Client: The site's most distinctive residue is an aspartate, the first of three in a row, on our target, an ScbR family autoregulator-binding transcription factor from Actinomycetes.

Target: MPRQERAERTRQLLVEAAAASFDADGYTMTGLGDVTRLSGMSKGALYFHFGSKEQLAEAVLAGSRDGLRESIREARGSGGSTIQYLIDLCHGLARRVDDDVVFRAGLRLTGDPGLDASICPSPQTSWVLMVRLLLKRAADRREVRTDAPVEVTATLLAAAVTGVEVLARQDSQWLDREVITRLWRAVLPALVPPEELARLDASGSNLEPDPPFPAPDAMSPEPGTAGCSRLDATPA

Starting nanobody: QVQLVESGGGLVQAGGSLRLSCAASGSIKRSAYAGWYRQAPGKQRELVAAIVSKDHTNYADSVKGRFTLSRDNAKNTVYLQMNSLKPEDTAVYYCNVKNGGDYWGQGTQVTVSS

Predicted starting complex, target first:
């Protein structure tokens, strides 16, 4: 890797380590020493890239906005209907909360009382407005039932996205494709006419299937925890 | 509310191998920071190995080339394969996961006899 690419990789590692700590402990309880410990980078490397914890938070927030834009772009391949685009975007965002610590930490930092709200716009505010716009666009294109409660549905979906994100902080099963799919299956009959419902894929049309359980590497042993008592009924 | 249960520790002769497992009681995000720390008697807890991101696993210099950290997200389990063990590796080993909170296991003893 060229020297400039190595420096950018180091910067990104520091951002990811900061995000892990922000996600786990919040902004106030995260120190720069936690970031150096988690990243394995020296304090000198950290200070070369960032002058303060606030600058790290700004970088996490900026990365979160980039993640949202990327998910928006990825969903554009959904094949035509506005409702299918919204379904695919929701699945993509759920996967990004699961797969991208920077995106997730940015959501956590939004509204954090220790962080100045003026640093950058909240991704959640942009999401609410976009859902409302997309449902209005779907109605204008006659993709929805003439009796559909469009404003109520927009409110419900915005609340559901927020609620799923909050619930997923303690139990990532809320991000499972099947959970998101069943939520859509509950909403869609009231939103779209039957002929449109038949064309929609509530499980996401442009997503690769959830990967199967990783094929066992021929050299990877099974974990020793299989079949042991587990508190599956432990409250979340 | 994630509980972490370590297993696989024990007594082993120098040059031997052990595999530590850390099973989480709840689902862990695929991007969660996960790793192992250790604490020898009279010393501070130190990082052994951690998955910081899909592209970066951080290893302490003293264990590079001997220890391998891996994870199985479907089973919510993190593994530390420890080869070519030395008496200096004797410590209590702790699993750490950062998943919407900061979670630690109770520790498992590893003792390497000379």

Consultant: The structures and binding effects, however plausible, are computed rather than measured. Numbering runs sequentially along each chain. Every swap is in the nanobody, and each mutant is built on and compared with the current lead, initially this starting design.

Client: Tyr33 rests against target Ala20 and Leu38, while Asp102 sits near the like-charged target Asp25. Might tyrosine 33 to arginine with aspartate 102 to serine be expected to bind more poorly?

Consultant: Yes, much poorer binding is expected, and no reliable pose emerges. A charge may suit that nonpolar patch badly, though either swap could be responsible.

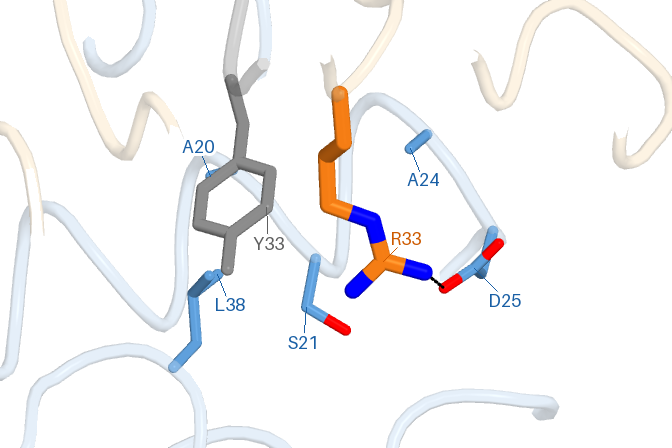
Tyrosine 33 to arginine near target Ala20 and Leu38, with the old side chain gray, the new orange and target residues blue. Throughout, dashed lines are the polar contacts of just the one model drawn; a bond that most other predictions lack is treated as absent in the text.

Client: Asn99 grazes target Asp23 and Arg169; Gly101 grazes target Asp23 and Ala24. Are asparagine 99 to glutamate and glycine 101 to tryptophan together expected to enhance or reduce affinity?

Consultant: They are expected to reduce it sharply. Neither new residue makes much contact, the nanobody shifts, and its Arg30 loses a backbone hydrogen bond to target Asp98. Added charge or bulk may disturb CDR3.

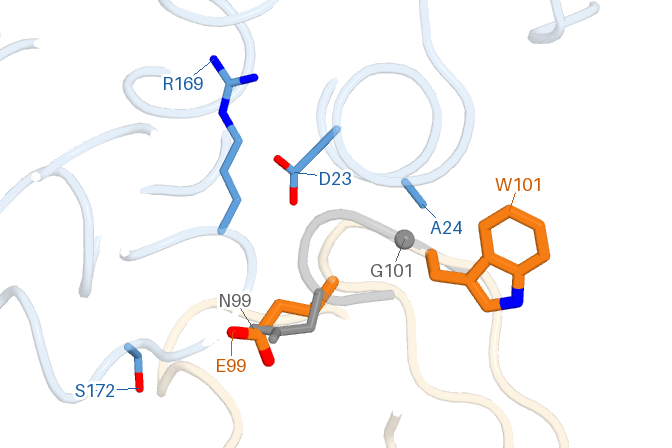
Asparagine 99 to glutamate and glycine 101 to tryptophan near target Asp23, Ala24 and Ser172.

Client: In CDR1, Lys29 touches target Asp98, Ala168 and the like-charged Arg104, and Arg30 bonds to that Asp98. Your verdict on lysine 29 to histidine with arginine 30 to glycine: tighter, looser or the same?

Consultant: About the same, by prediction, so the lead stays. His29 avoids the repulsion and adds contact with target Ser172, while Gly30 retains just part of the hold on target Asp98. Gains and losses may cancel.

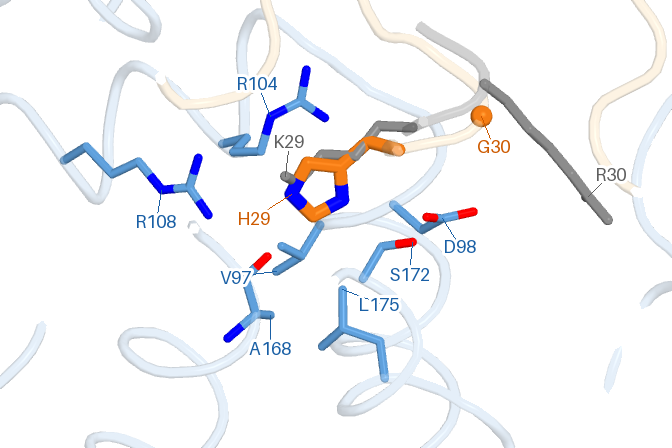
Lysine 29 to histidine and arginine 30 to glycine near target Asp98, Arg104 and Ser172.

Client: Ser31 hydrogen-bonds to target Asp98 and Arg104, and Gly101 makes only glancing contact. Up, down or flat after serine 31 to lysine and glycine 101 to isoleucine?

Consultant: Predicted binding is far down, with no trustworthy pose. Lysine may be too long and too positive beside target Arg104, but the isoleucine could contribute.

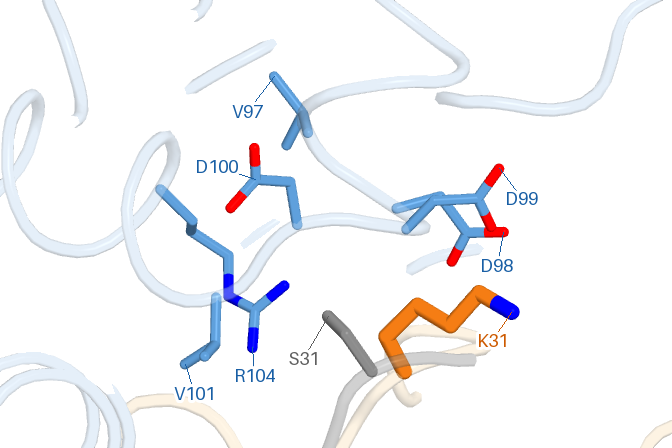
Serine 31 to lysine, overlaid on the earlier pose, near target Asp98 and Arg104.

Client: Back to Tyr33, against target Ala20 and Leu38. What's the binding outcome of tyrosine 33 to phenylalanine?

Consultant: A predicted reduction. The ring keeps target Leu38 but loses Ala20, and the pose moves, breaking CDR1's backbone bonds to target Asp98. The hydroxyl, the only thing removed, apparently helps seat the nanobody.

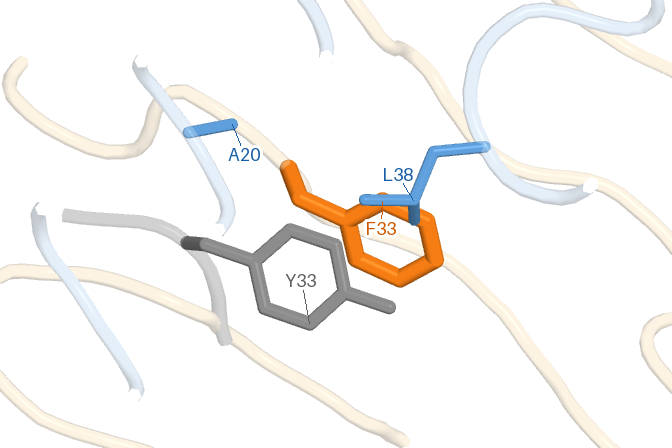
Tyrosine 33 to phenylalanine beside target Ala20 and Leu38.

Client: Asp55, in CDR2, has no consistent partner. How does aspartate 55 to asparagine fare against the current lead?

Consultant: It fares better in the predictions and becomes the lead. Asn55 only brushes target Glu16, so removing a negative charge near that acid is the likely benefit. The pose also adjusts: Lys29 pairs with target Asp23, while Arg30 loses its backbone bonds to target Asp98.

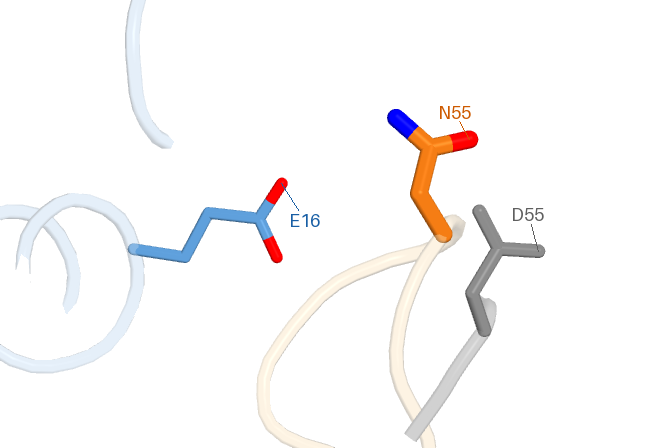
Aspartate 55 to asparagine near target Glu16.

Client: Ser31 now touches target Asp99 and bonds to target Arg104. Might serine 31 to phenylalanine be expected to bind more poorly?

Consultant: Yes, far more poorly, as modelled. Phe31 finds no lasting contact, and the shifted pose pulls Lys29 from target Asp23 and Arg104. This polar niche probably lacks room for a ring.

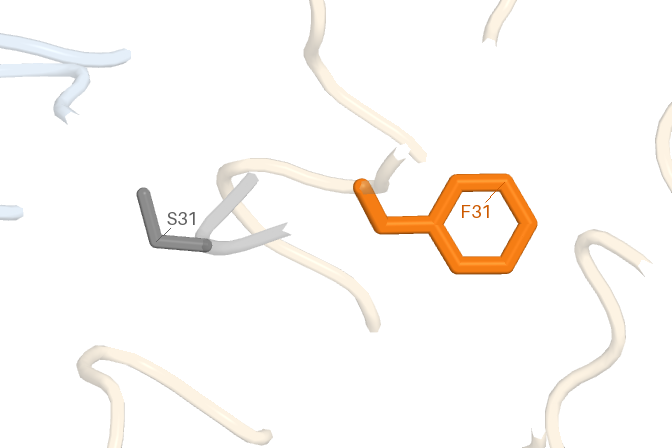
Serine 31 to phenylalanine, with the old binder overlaid on the new pose and no target residue near enough to draw.

Client: Lys29 pairs with target Asp23 and lies against target Arg104; Arg30 pairs with target Asp98. Is lysine 29 to glutamine with arginine 30 to histidine expected to be enhancing or reducing?

Consultant: Expected to be strongly reducing. Gln29 hydrogen-bonds to target Arg104, and His30 to target Asp98 and Asp99. But both salt bridges go, as does Lys54's with target Asp99 as the pose moves. The new bonds seemingly fail to compensate.

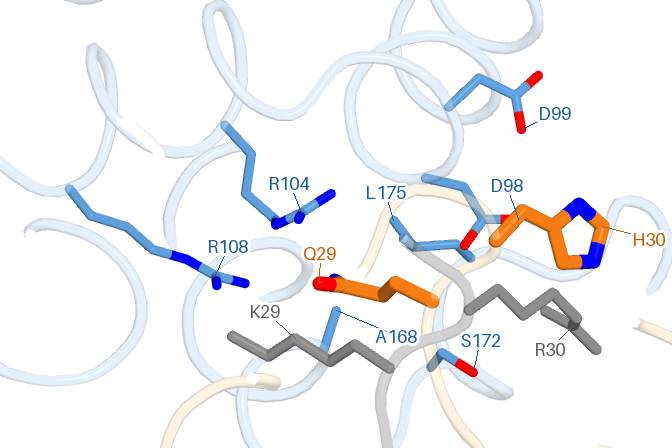
Lysine 29 to glutamine and arginine 30 to histidine near target Asp98, Asp99 and Arg104.

Client: Ser53 hydrogen-bonds to target Glu16. Tighter, looser or the same for serine 53 to arginine?

Consultant: Much looser is the prediction, without a dependable pose. Opposite charges look attractive, but arginine probably cannot fit where serine sits so close to the glutamate.

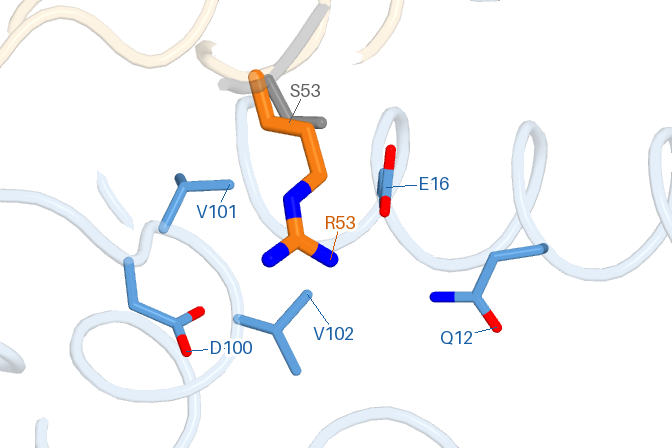
Serine 53 to arginine, overlaid on the earlier pose, near target Gln12 and Glu16.

Client: Tyr33 now bonds to target Leu38's backbone. Lys98 lies on target Ala24 and Leu38, between target Asp25 and Arg37. Up, down or flat after tyrosine 33 to tryptophan and lysine 98 to arginine?

Consultant: Well down, as computed. Trp33 touches more of the target, including Glu16 and Ala17, but loses the backbone bond. Arg98 keeps both the attraction to target Asp25 and the repulsion from target Arg37, which framework Tyr37 releases. The larger side chains may force the shifted fit.

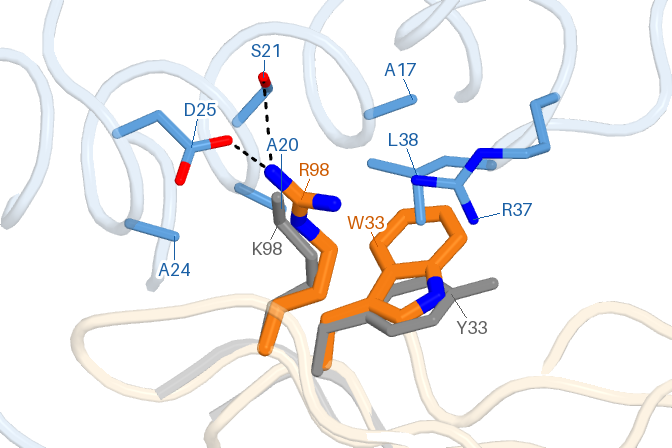
Tyrosine 33 to tryptophan and lysine 98 to arginine near target Ala20, Asp25 and Leu38, with the old binder overlaid on the new pose.

Client: Lys29 still lies against target Arg104 and pairs with target Asp23; Asn58 bonds to target Ser39's backbone. What's the outcome of lysine 29 to tryptophan with asparagine 58 to valine?

Consultant: A predicted improvement, and both swaps carry forward. Trp29 spreads over target Val97, Asp98, Arg104, Ala168, Ser172 and Leu175, Val58 meets target Leu13, and Arg30 regains its backbone bonds to target Asp98. Covering nonpolar surface plausibly helps at either position, and an aromatic ring can lie against arginine without repulsion.

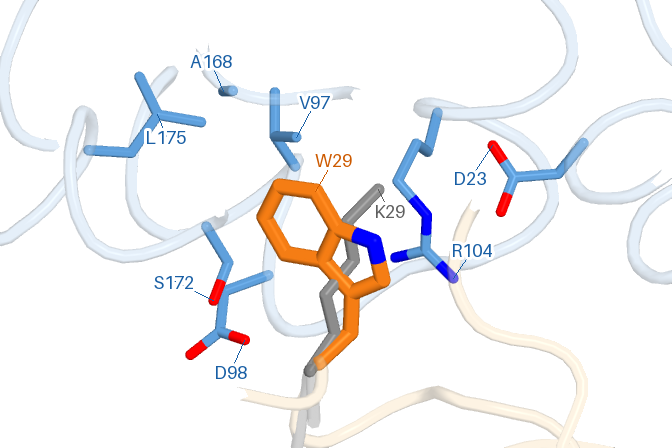
Lysine 29 to tryptophan near target Val97, Arg104 and Leu175, with the old binder overlaid on the new pose.

Client: Arg30 holds target Asp98 and pairs with target Asp99. Lys98 remains between target Asp25 and Arg37. How does arginine 30 to serine with lysine 98 to leucine compare?

Consultant: It is predicted to fare better and takes the lead. Ser30 keeps the backbone bonds and adds side-chain bonds to target Asp98. Leu98 nestles against target Ala20, Ala24 and Leu38, while the nanobody's Asn96 and Asp102 engage target Arg37, perhaps because the repelling lysine is gone. Either swap, or both, may account for the gain.

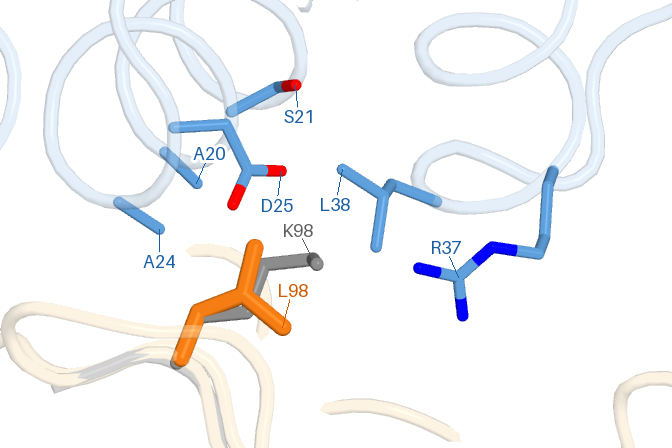
Lysine 98 to leucine near target Ala20, Ala24, Arg37 and Leu38.

Client: Ser30 bonds to target Asp98, and Tyr33 contacts target Ala20 and Leu38. Might serine 30 to arginine with tyrosine 33 to isoleucine be expected to bind more poorly?

Consultant: Yes, far poorer binding is expected, and the pose is uncertain. Earlier leads tolerated Arg30, so suspicion falls mainly on losing the tyrosine.

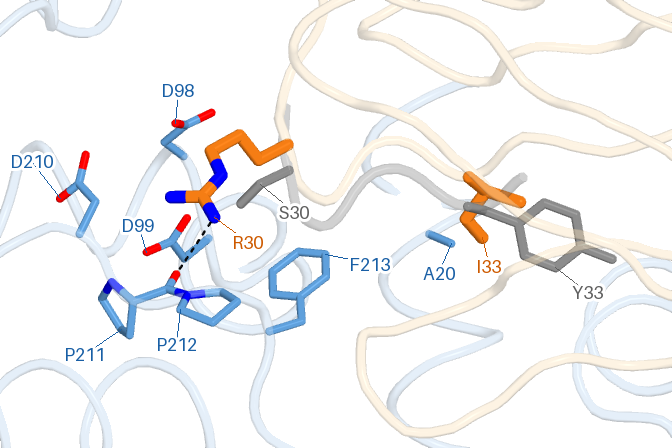
Serine 30 to arginine and tyrosine 33 to isoleucine near target Ala20, Asp98 and Asp99.

Client: Asn55 now hydrogen-bonds to target Glu16, and Val58 touches target Leu13. Is asparagine 55 to arginine with valine 58 to aspartate expected to enhance or reduce affinity?

Consultant: Expected to reduce it greatly. Arg55 forms a salt bridge with target Glu16, but Asp58 leaves target Leu13 and merely skims target Ser39 and Gly40. Replacing nonpolar contact with a charge may be costly, though the swaps are not separated.

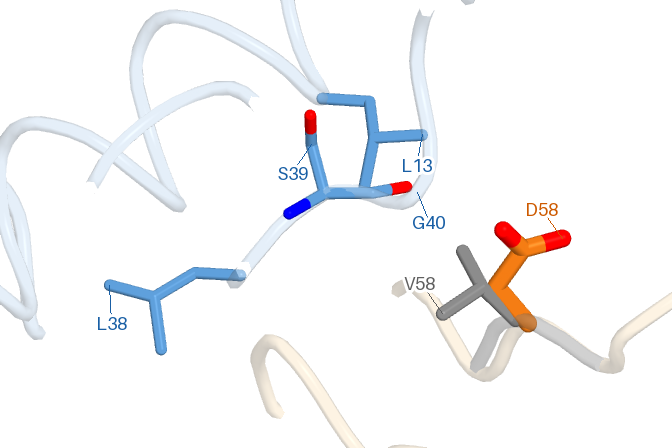
Valine 58 to aspartate near target Leu13, Ser39 and Gly40.

Client: Trp29 lies on target Asp98, Arg104 and Ser172; Val52 on target Leu13, Glu16 and Ala17. Your verdict on tryptophan 29 to phenylalanine with valine 52 to isoleucine?

Consultant: Much the same predicted binding, so the lead stays. Phe29 still covers target Arg104 and Ser172, and Ile52 trades target Leu13 for Ser39. Similar chemistry seems to do a similar job.

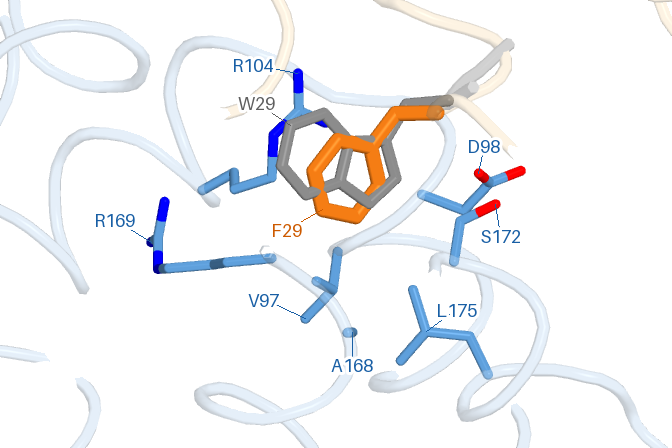
Tryptophan 29 to phenylalanine near target Arg104, Ala168 and Leu175.

Client: Which design is best overall?

Consultant: The one carrying Trp29, Ser30, Asn55, Val58 and Leu98. It is predicted to bind far better than the start, with a confidently modelled interface.

Final nanobody: QVQLVESGGGLVQAGGSLRLSCAASGSIWSSAYAGWYRQAPGKQRELVAAIVSKNHTVYADSVKGRFTLSRDNAKNTVYLQMNSLKPEDTAVYYCNVLNGGDYWGQGTQVTVSS

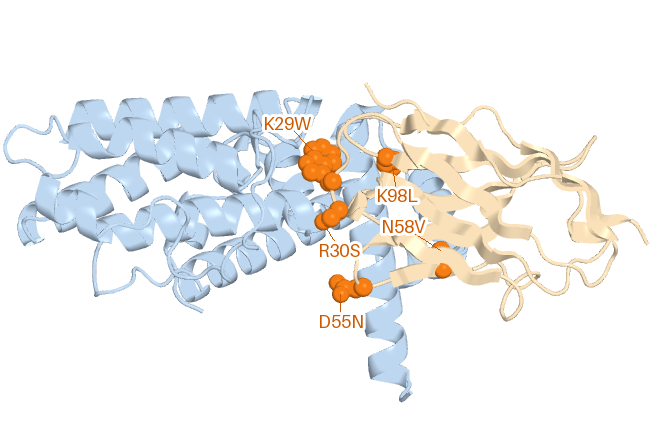
The final complex, with the target pale blue, the nanobody pale orange and changed side chains as orange spheres.

Client: What does this target want from a binder?

Consultant: In CDR1, the predictions favor an aromatic at 29 against target Arg104, and small serines at 30 and 31 bonding to target Asp98. They favor Tyr33, hydroxyl included, and Leu98 on the target's Ala20 and Leu38 patch, with the nanobody's Tyr37, Asn96 and Asp102 meeting target Arg37. In CDR2, they favor neutral, polar Ser53 and Asn55 at target Glu16, and compact nonpolar residues at 52 and 58 by target Leu13.

They disfavor bulk at 31 or 53, every replacement tried for Tyr33, and an acid at 55 or probably 58. Bulk at 101 is also suspect, though it only appears alongside other swaps.